The target is a bacterial Uma2 family endonuclease.

Target sequence: MARVETSQALLTAEELWQMPDDGQRYELVKGELWEMTPAAIRHGDIASEVAWQLRTYVKQHGGGKVLIETGFCLECQPDTVRAPDVSFVAAERLSVEDQDSFFPGAPDLAVEVVSPDDTDAQVHDKVLDYLTHGTRLVWVVRPHQRTVTVYRPDGTVRLLRETDTLGGEDVVAGFTCPLAEIFG

Starting minibinder sequence: QEEEEMDAAFRRIFARMSPAELERLKRILARLIHAADEILRELQRSGGGSAESRRRAAETQRLLRILIRAYILLRQEEKRRRRRRRRRRRRRR

All structures and binding effects described here are computed, and none has been measured.

## Trial 1: position 68

Suppose p.Ile68Leu is introduced into the binder: what happens to binding? It is predicted to weaken. Either side chain rests against target Gly155, but elsewhere binder Asp37 loses its packing with target Tyr151 while binder Ile33 gains contact with target His124. The different branching may shift how the helices sit. The starting design remains the incumbent.

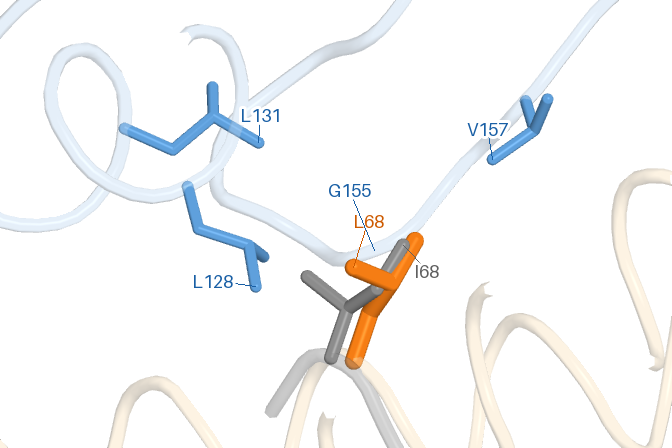
The p.Ile68Leu site with target Leu128, Leu131, Gly155 and Val157, showing the old side chain in gray, the new one in orange and target residues in blue. In every panel, a dashed line is a polar contact in that particular model; some don't hold up in repeat predictions, and the text doesn't count them.

## Trial 2: position 37

Does p.Asp37Val strengthen, weaken or preserve binding? It strengthens it, by this estimate. In the binder's second helix, Asp37 hydrogen-bonds to target His124 and Tyr151, whereas valine simply lies against Tyr151. Burying a charge is costly, so a small nonpolar group may suit these rings better even without the bonds. This design becomes the incumbent.

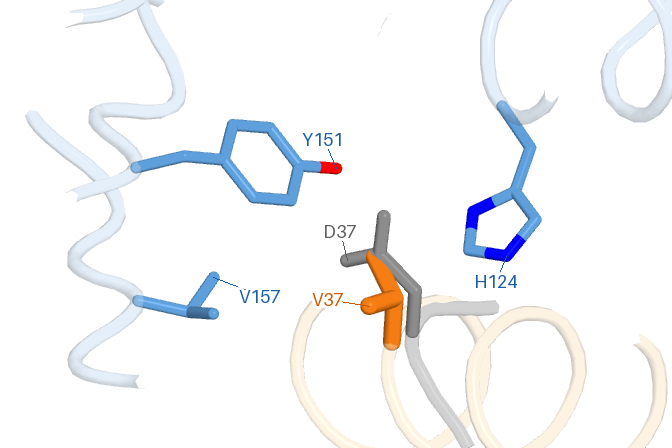
The p.Asp37Val substitution beside target His124, Tyr151 and Val157.

## Trial 3: positions 41, 61 and 79

Is there any benefit from combining p.Arg41His, p.Gln61Asn and p.Lys79Arg? None: the set is a predicted liability and is dropped. His41 leaves target Arg142 to hydrogen-bond with Thr149 and touch Leu159. The shorter Asn61 loses glutamine's bond to the target's Val157 backbone, while Arg79 keeps lysine's contacts with target Thr132 and His133. No single substitution can be blamed.

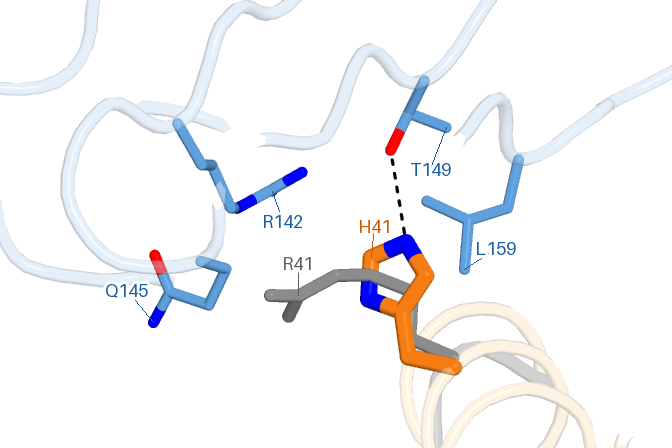
The p.Arg41His substitution with target Arg142, Gln145, Thr149 and Leu159.

## Trial 4: positions 44, 65 and 82

What if the binder receives p.Gln44Val, p.Arg65Thr and p.Arg82Phe? Little change is predicted, and the incumbent stays. Val44 retains the contact with target Leu159 and the backbone bond to Arg161. Thr65 only grazes target Gly155 and Thr156, where arginine fits closely. Phe82 trades a salt bridge with target Glu75 for contact with Gln77. These effects may be small or may cancel.

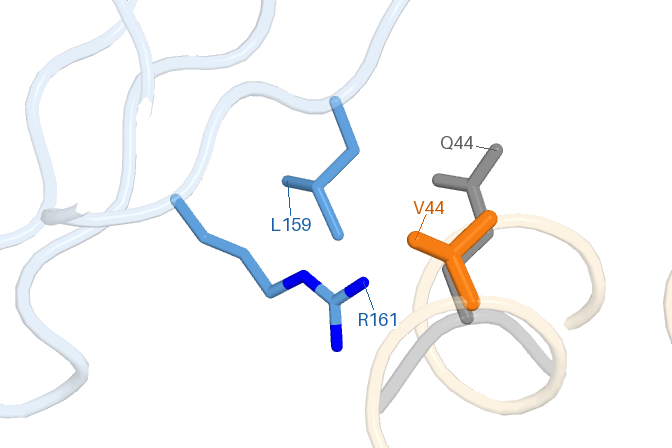
The p.Gln44Val substitution beside target Leu159 and Arg161.

## Trial 5: position 34

What is the best estimate for p.His34Val? Predicted binding is preserved, leaving the incumbent in place. Histidine touches target Asp120, Ala121 and His124, with a backbone hydrogen bond to the last. Valine keeps only the packing against His124, suggesting that the large ring is dispensable.

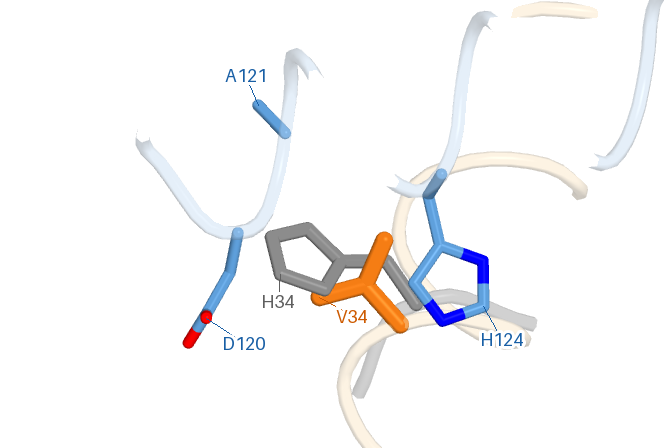
The p.His34Val substitution facing target Asp120, Ala121 and His124.

## Trial 6: position 44

Does p.Gln44Lys bring any benefit? No, it is a large predicted liability and is discarded. The binder docks differently: residue 44 leaves target Leu159 and Arg161, instead bonding to the backbone of target Leu33 and lying against Trp34. A positive charge may be unwelcome between a leucine and an arginine, though the changed docking makes the cause uncertain.

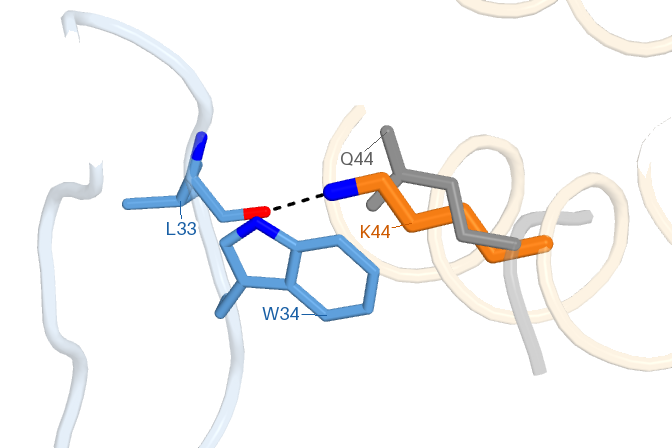
The p.Gln44Lys substitution near target Leu33 and Trp34, with the old binder superimposed on the new pose.

## Trial 7: position 65

Suppose p.Arg65Tyr enters the binder's third helix: how does binding respond? The prediction is that it weakens, so the incumbent holds. Both residues lie against target Gly155 and Thr156, and the contacts do not explain the loss.

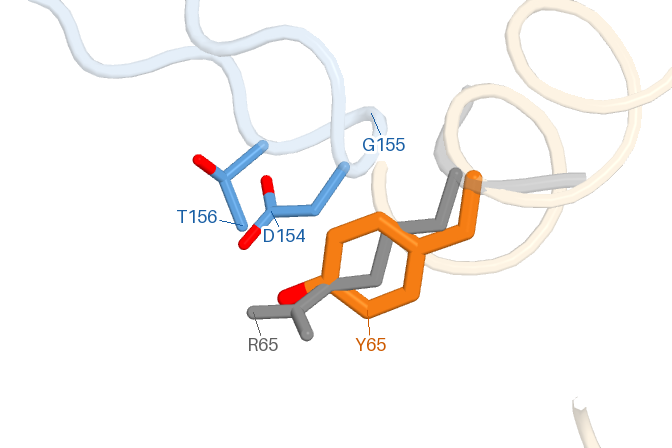
The p.Arg65Tyr substitution alongside target Asp154, Gly155 and Thr156.

## Trial 8: position 45

Would p.Arg45Glu strengthen, weaken or preserve binding? It weakens it, by this estimate, and is set aside. Arginine merely brushes target Arg161, and glutamate brushes Gln145 and Arg161. Reversing the charge looks attractive, but no salt bridge forms, and these faint contacts leave the decline unexplained.

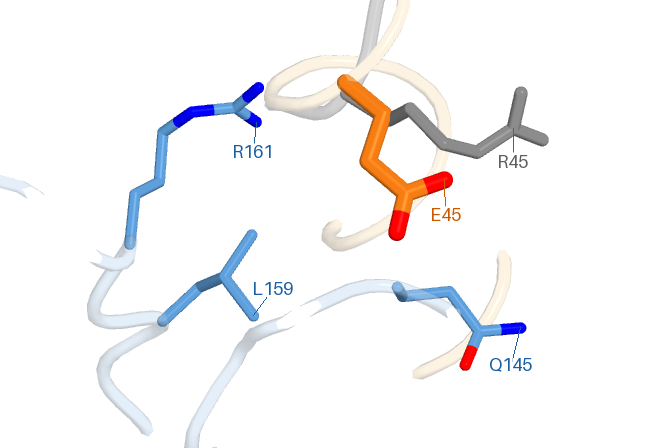
The p.Arg45Glu substitution near target Gln145, Leu159 and Arg161.

## Trial 9: positions 3, 33 and 41

Is anything gained from p.Glu3Ser, p.Ile33Met and p.Arg41Glu together? No, predicted binding suffers, and the incumbent stands. Residue 3 has no lasting hold on the target in either form. Met33 adds target Leu128 to isoleucine's contact with His124. Glu41 turns a like-charge pairing with target Arg142 into a salt bridge and also bonds to Thr149. The contacts look favorable and do not account for the result.

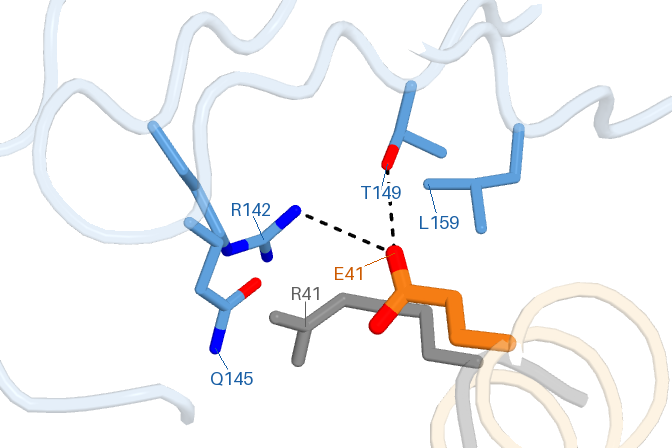
The p.Arg41Glu substitution with target Arg142, Gln145, Thr149 and Leu159.

## Trial 10: position 71

What happens if the binder takes p.Tyr71Phe? Probably little, according to the prediction, and the incumbent is kept. Both rings sit against target Leu128 and Thr132, so the tyrosine hydroxyl appears to add little.

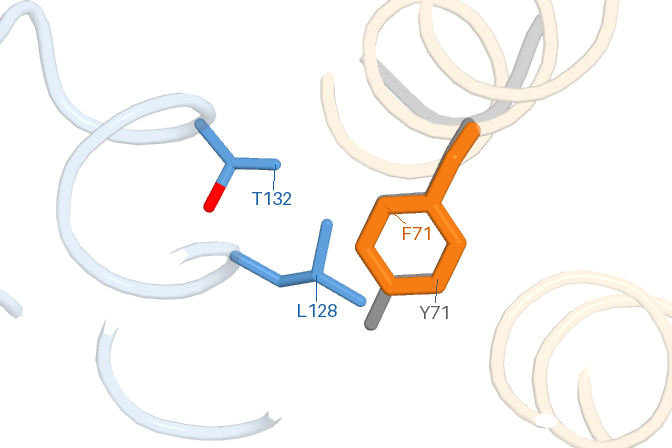
The p.Tyr71Phe substitution against target Leu128 and Thr132.

## Trial 11: position 61

How is p.Gln61Glu expected to affect binding? It preserves it, by this estimate, without displacing the incumbent. Glutamine touches target Thr156 and Val157 and bonds to the Val157 backbone. Glutamate lacks the amide donor and only skims Val157, so that bond seems to matter little.

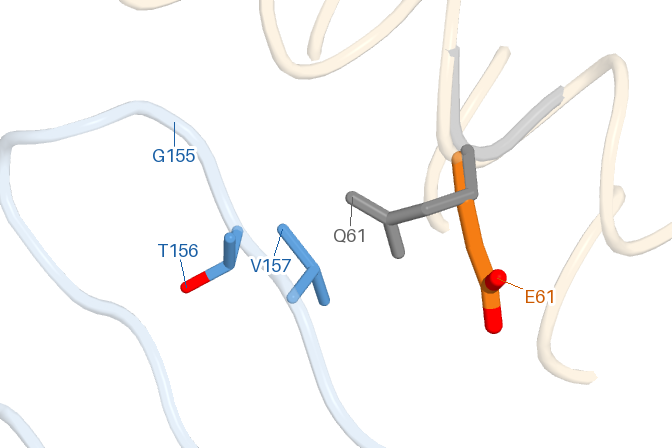
The p.Gln61Glu substitution beside target Gly155, Thr156 and Val157.

## Trial 12: positions 30, 34 and 44

Do p.Ala30His, p.His34Thr and p.Gln44Ile offer any benefit? Yes, a predicted benefit, and all three enter the new incumbent. Ala30 offers only a backbone bond to target His124, whereas His30 reaches Ala121 and Leu128 and hydrogen-bonds to Asp125 and its backbone. The smaller Thr34 gives up target Ala121 but touches Asp120 and bonds to His124. Ile44 keeps target Leu159 while losing the backbone bond to Arg161.

Elsewhere, binder Ile33 gains target Leu128 and binder Arg75 forms a salt bridge with target Asp129, while binder Tyr71 and Lys79 lose contacts with target Thr132. A closer fit along the target helix is a plausible explanation, but the credit belongs to the set.

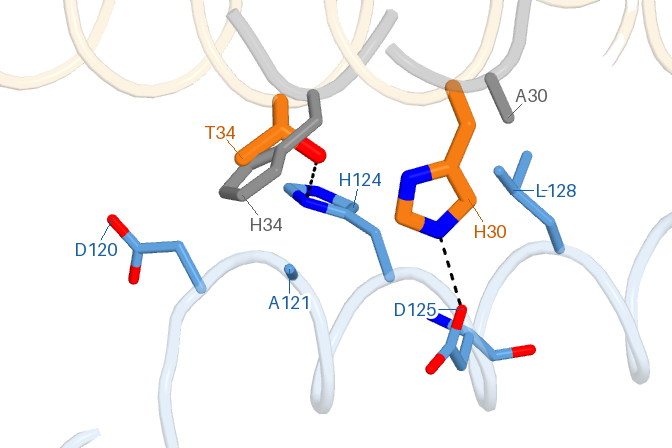
The p.His34Thr and p.Ala30His substitutions with target Asp120, Ala121, His124, Asp125 and Leu128.

## Trial 13: positions 37, 72 and 75

Suppose p.Val37Thr, p.Ile72His and p.Arg75Trp are introduced: what follows? Predicted binding weakens sharply, and the set is rejected. Thr37 touches target His124, as valine does in the incumbent. His72 keeps target Thr132 but loses Leu131 and Pro153. Trp75 lies against target Thr132 and His133, forfeiting arginine's salt bridges to Glu75 and Asp129. Binder Arg69 also releases target Pro153 and Asp154. Lost nonpolar contact and lost charge pairing could both contribute.

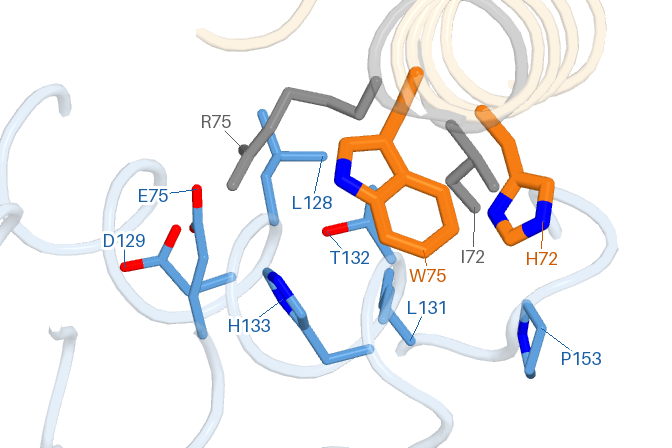
The p.Arg75Trp and p.Ile72His substitutions with target Glu75, Leu128, Asp129, Leu131, Thr132, His133 and Pro153.

## Trial 14: positions 38, 44 and 45

Would p.Glu38Phe, p.Ile44Leu and p.Arg45Phe strengthen, weaken or preserve binding? They preserve it, by this estimate, and the incumbent remains. Phe38 removes a negative charge near target Asp120, which now pairs with binder Arg41. Leu44 keeps target Leu159, and Phe45 settles against Thr147 and Leu159, where arginine makes only glancing contact with the leucine. The added nonpolar surface yields no clear predicted gain.

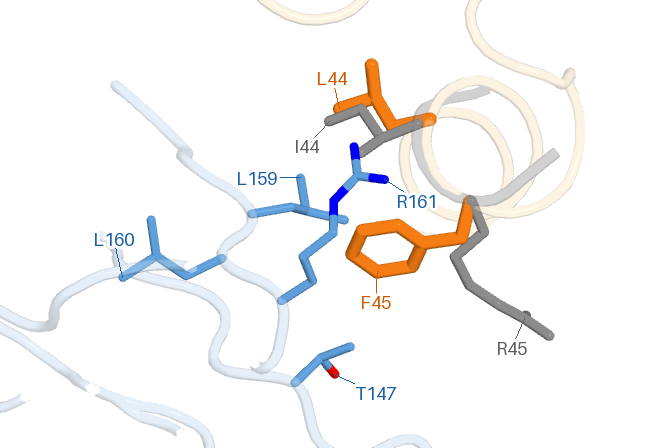
The p.Ile44Leu and p.Arg45Phe substitutions near target Thr147, Leu159, Leu160 and Arg161.

## Trial 15: position 3

Is there any benefit from p.Glu3Arg? Neither benefit nor harm is predicted, so it is not retained. In the binder's first helix, either residue only grazes target Asp154, probably too loosely for its charge to matter.

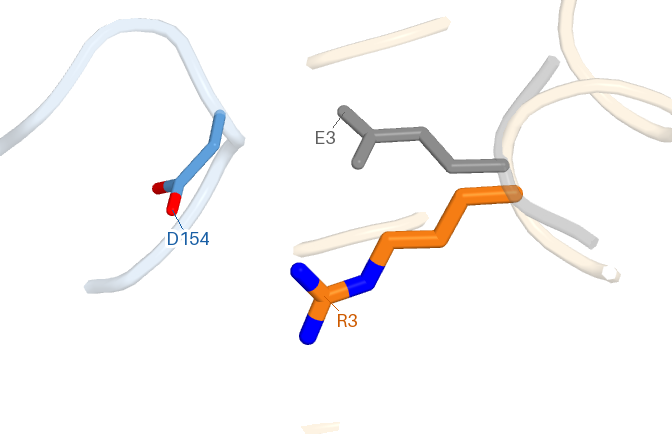
The p.Glu3Arg substitution near target Asp154.

## Trial 16: positions 37, 64 and 75

What if p.Val37Gln, p.Leu64His and p.Arg75Tyr are made together? Predicted binding falls steeply, and the incumbent is unchanged. Gln37 adds a hydrogen bond to target His124, and His64 adds one to the Gly155 backbone while keeping leucine's contact with Val157. Tyr75 touches target Thr132 and His133 but cannot maintain the salt bridges to Glu75 and Asp129. Binder His30 and Thr34 also lose part of their hold on the target helix. As in trial 13, a polar residue at 37 accompanies an aromatic at 75, so their effects cannot be separated.

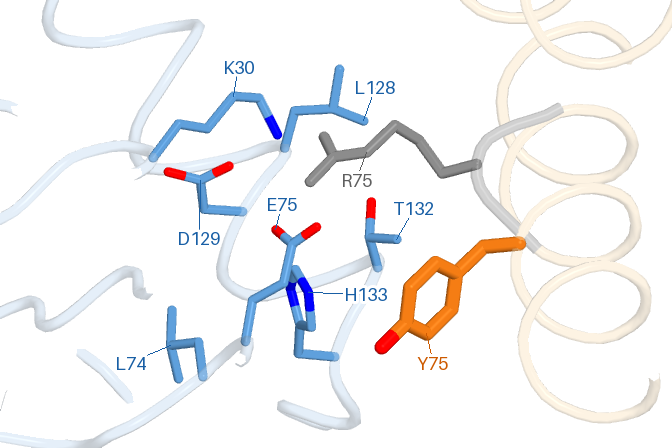
The p.Arg75Tyr substitution with target Lys30, Leu74, Glu75, Leu128, Asp129, Thr132 and His133.

## Trial 17: position 38

What is the estimate for p.Glu38Ile? Predicted binding is preserved, and the incumbent stays. Isoleucine touches target Asp120 without glutamate's like charge, and binder Arg41 forms a salt bridge with that aspartate. Binder Leu40, however, loses target Val157, which may offset any gain.

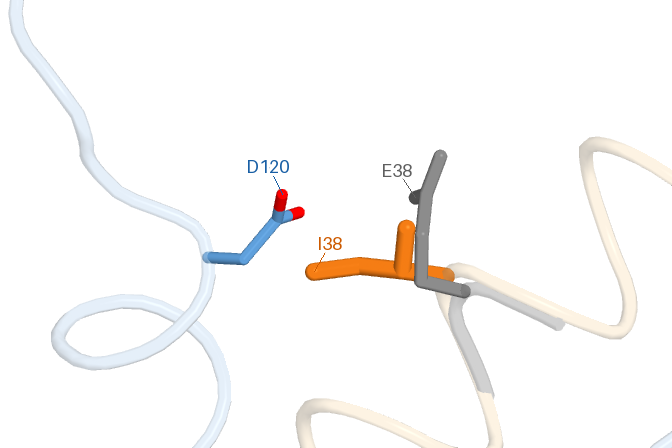
The p.Glu38Ile substitution beside target Asp120.

## The resulting design

The best design comes from trial 12 and carries p.Ala30His, p.His34Thr, p.Asp37Val and p.Gln44Ile. It is predicted to bind far better than the starting design, with a confidently modelled interface.

Final sequence: QEEEEMDAAFRRIFARMSPAELERLKRILHRLITAAVEILRELIRSGGGSAESRRRAAETQRLLRILIRAYILLRQEEKRRRRRRRRRRRRRR

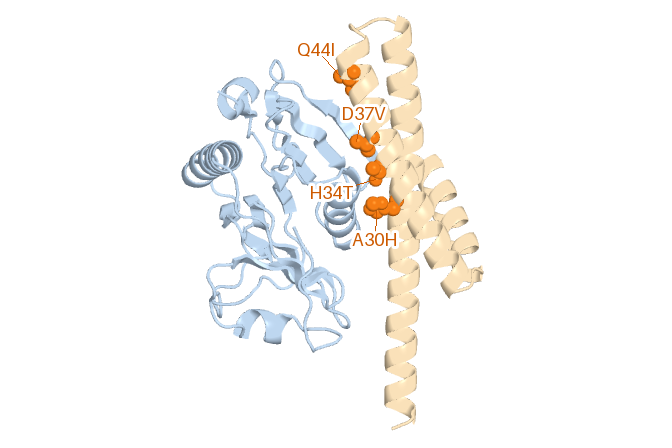
The final complex, with the target in pale blue, the binder in pale orange and side chains that differ from the start as orange spheres.

## What this target wants

The predictions favor a binder whose second and third helices cover the target helix from Asp120 to Thr132 and the stretch from Pro153 to Leu159. On the second helix, the clearest preference is for small, nonpolar valine over aspartate at 37, near target His124 and Tyr151. Histidine at 30 bonding to target Asp125, threonine at 34 bonding to His124 and isoleucine at 44 against Leu159 are favored as a group.

On the third helix, the predictions favor keeping Ile68 against target Gly155 and an aromatic ring at 71 against Leu128. They also support retaining Leu64 against target Val157, Ile72 against Leu131 and Pro153, and Arg75 paired with Glu75 and Asp129, although these three are replaced only in combinations. Binder positions 3, 38 and 61 tolerate the single substitutions tried.

The predictions disfavor lysine at 44 most strongly among single substitutions, along with glutamate at 45, tyrosine at 65 and leucine at 68. They also warn against combinations that make the nonpolar contacts polar while removing Arg75. An extra hydrogen bond or salt bridge does not by itself ensure better predicted binding to this target.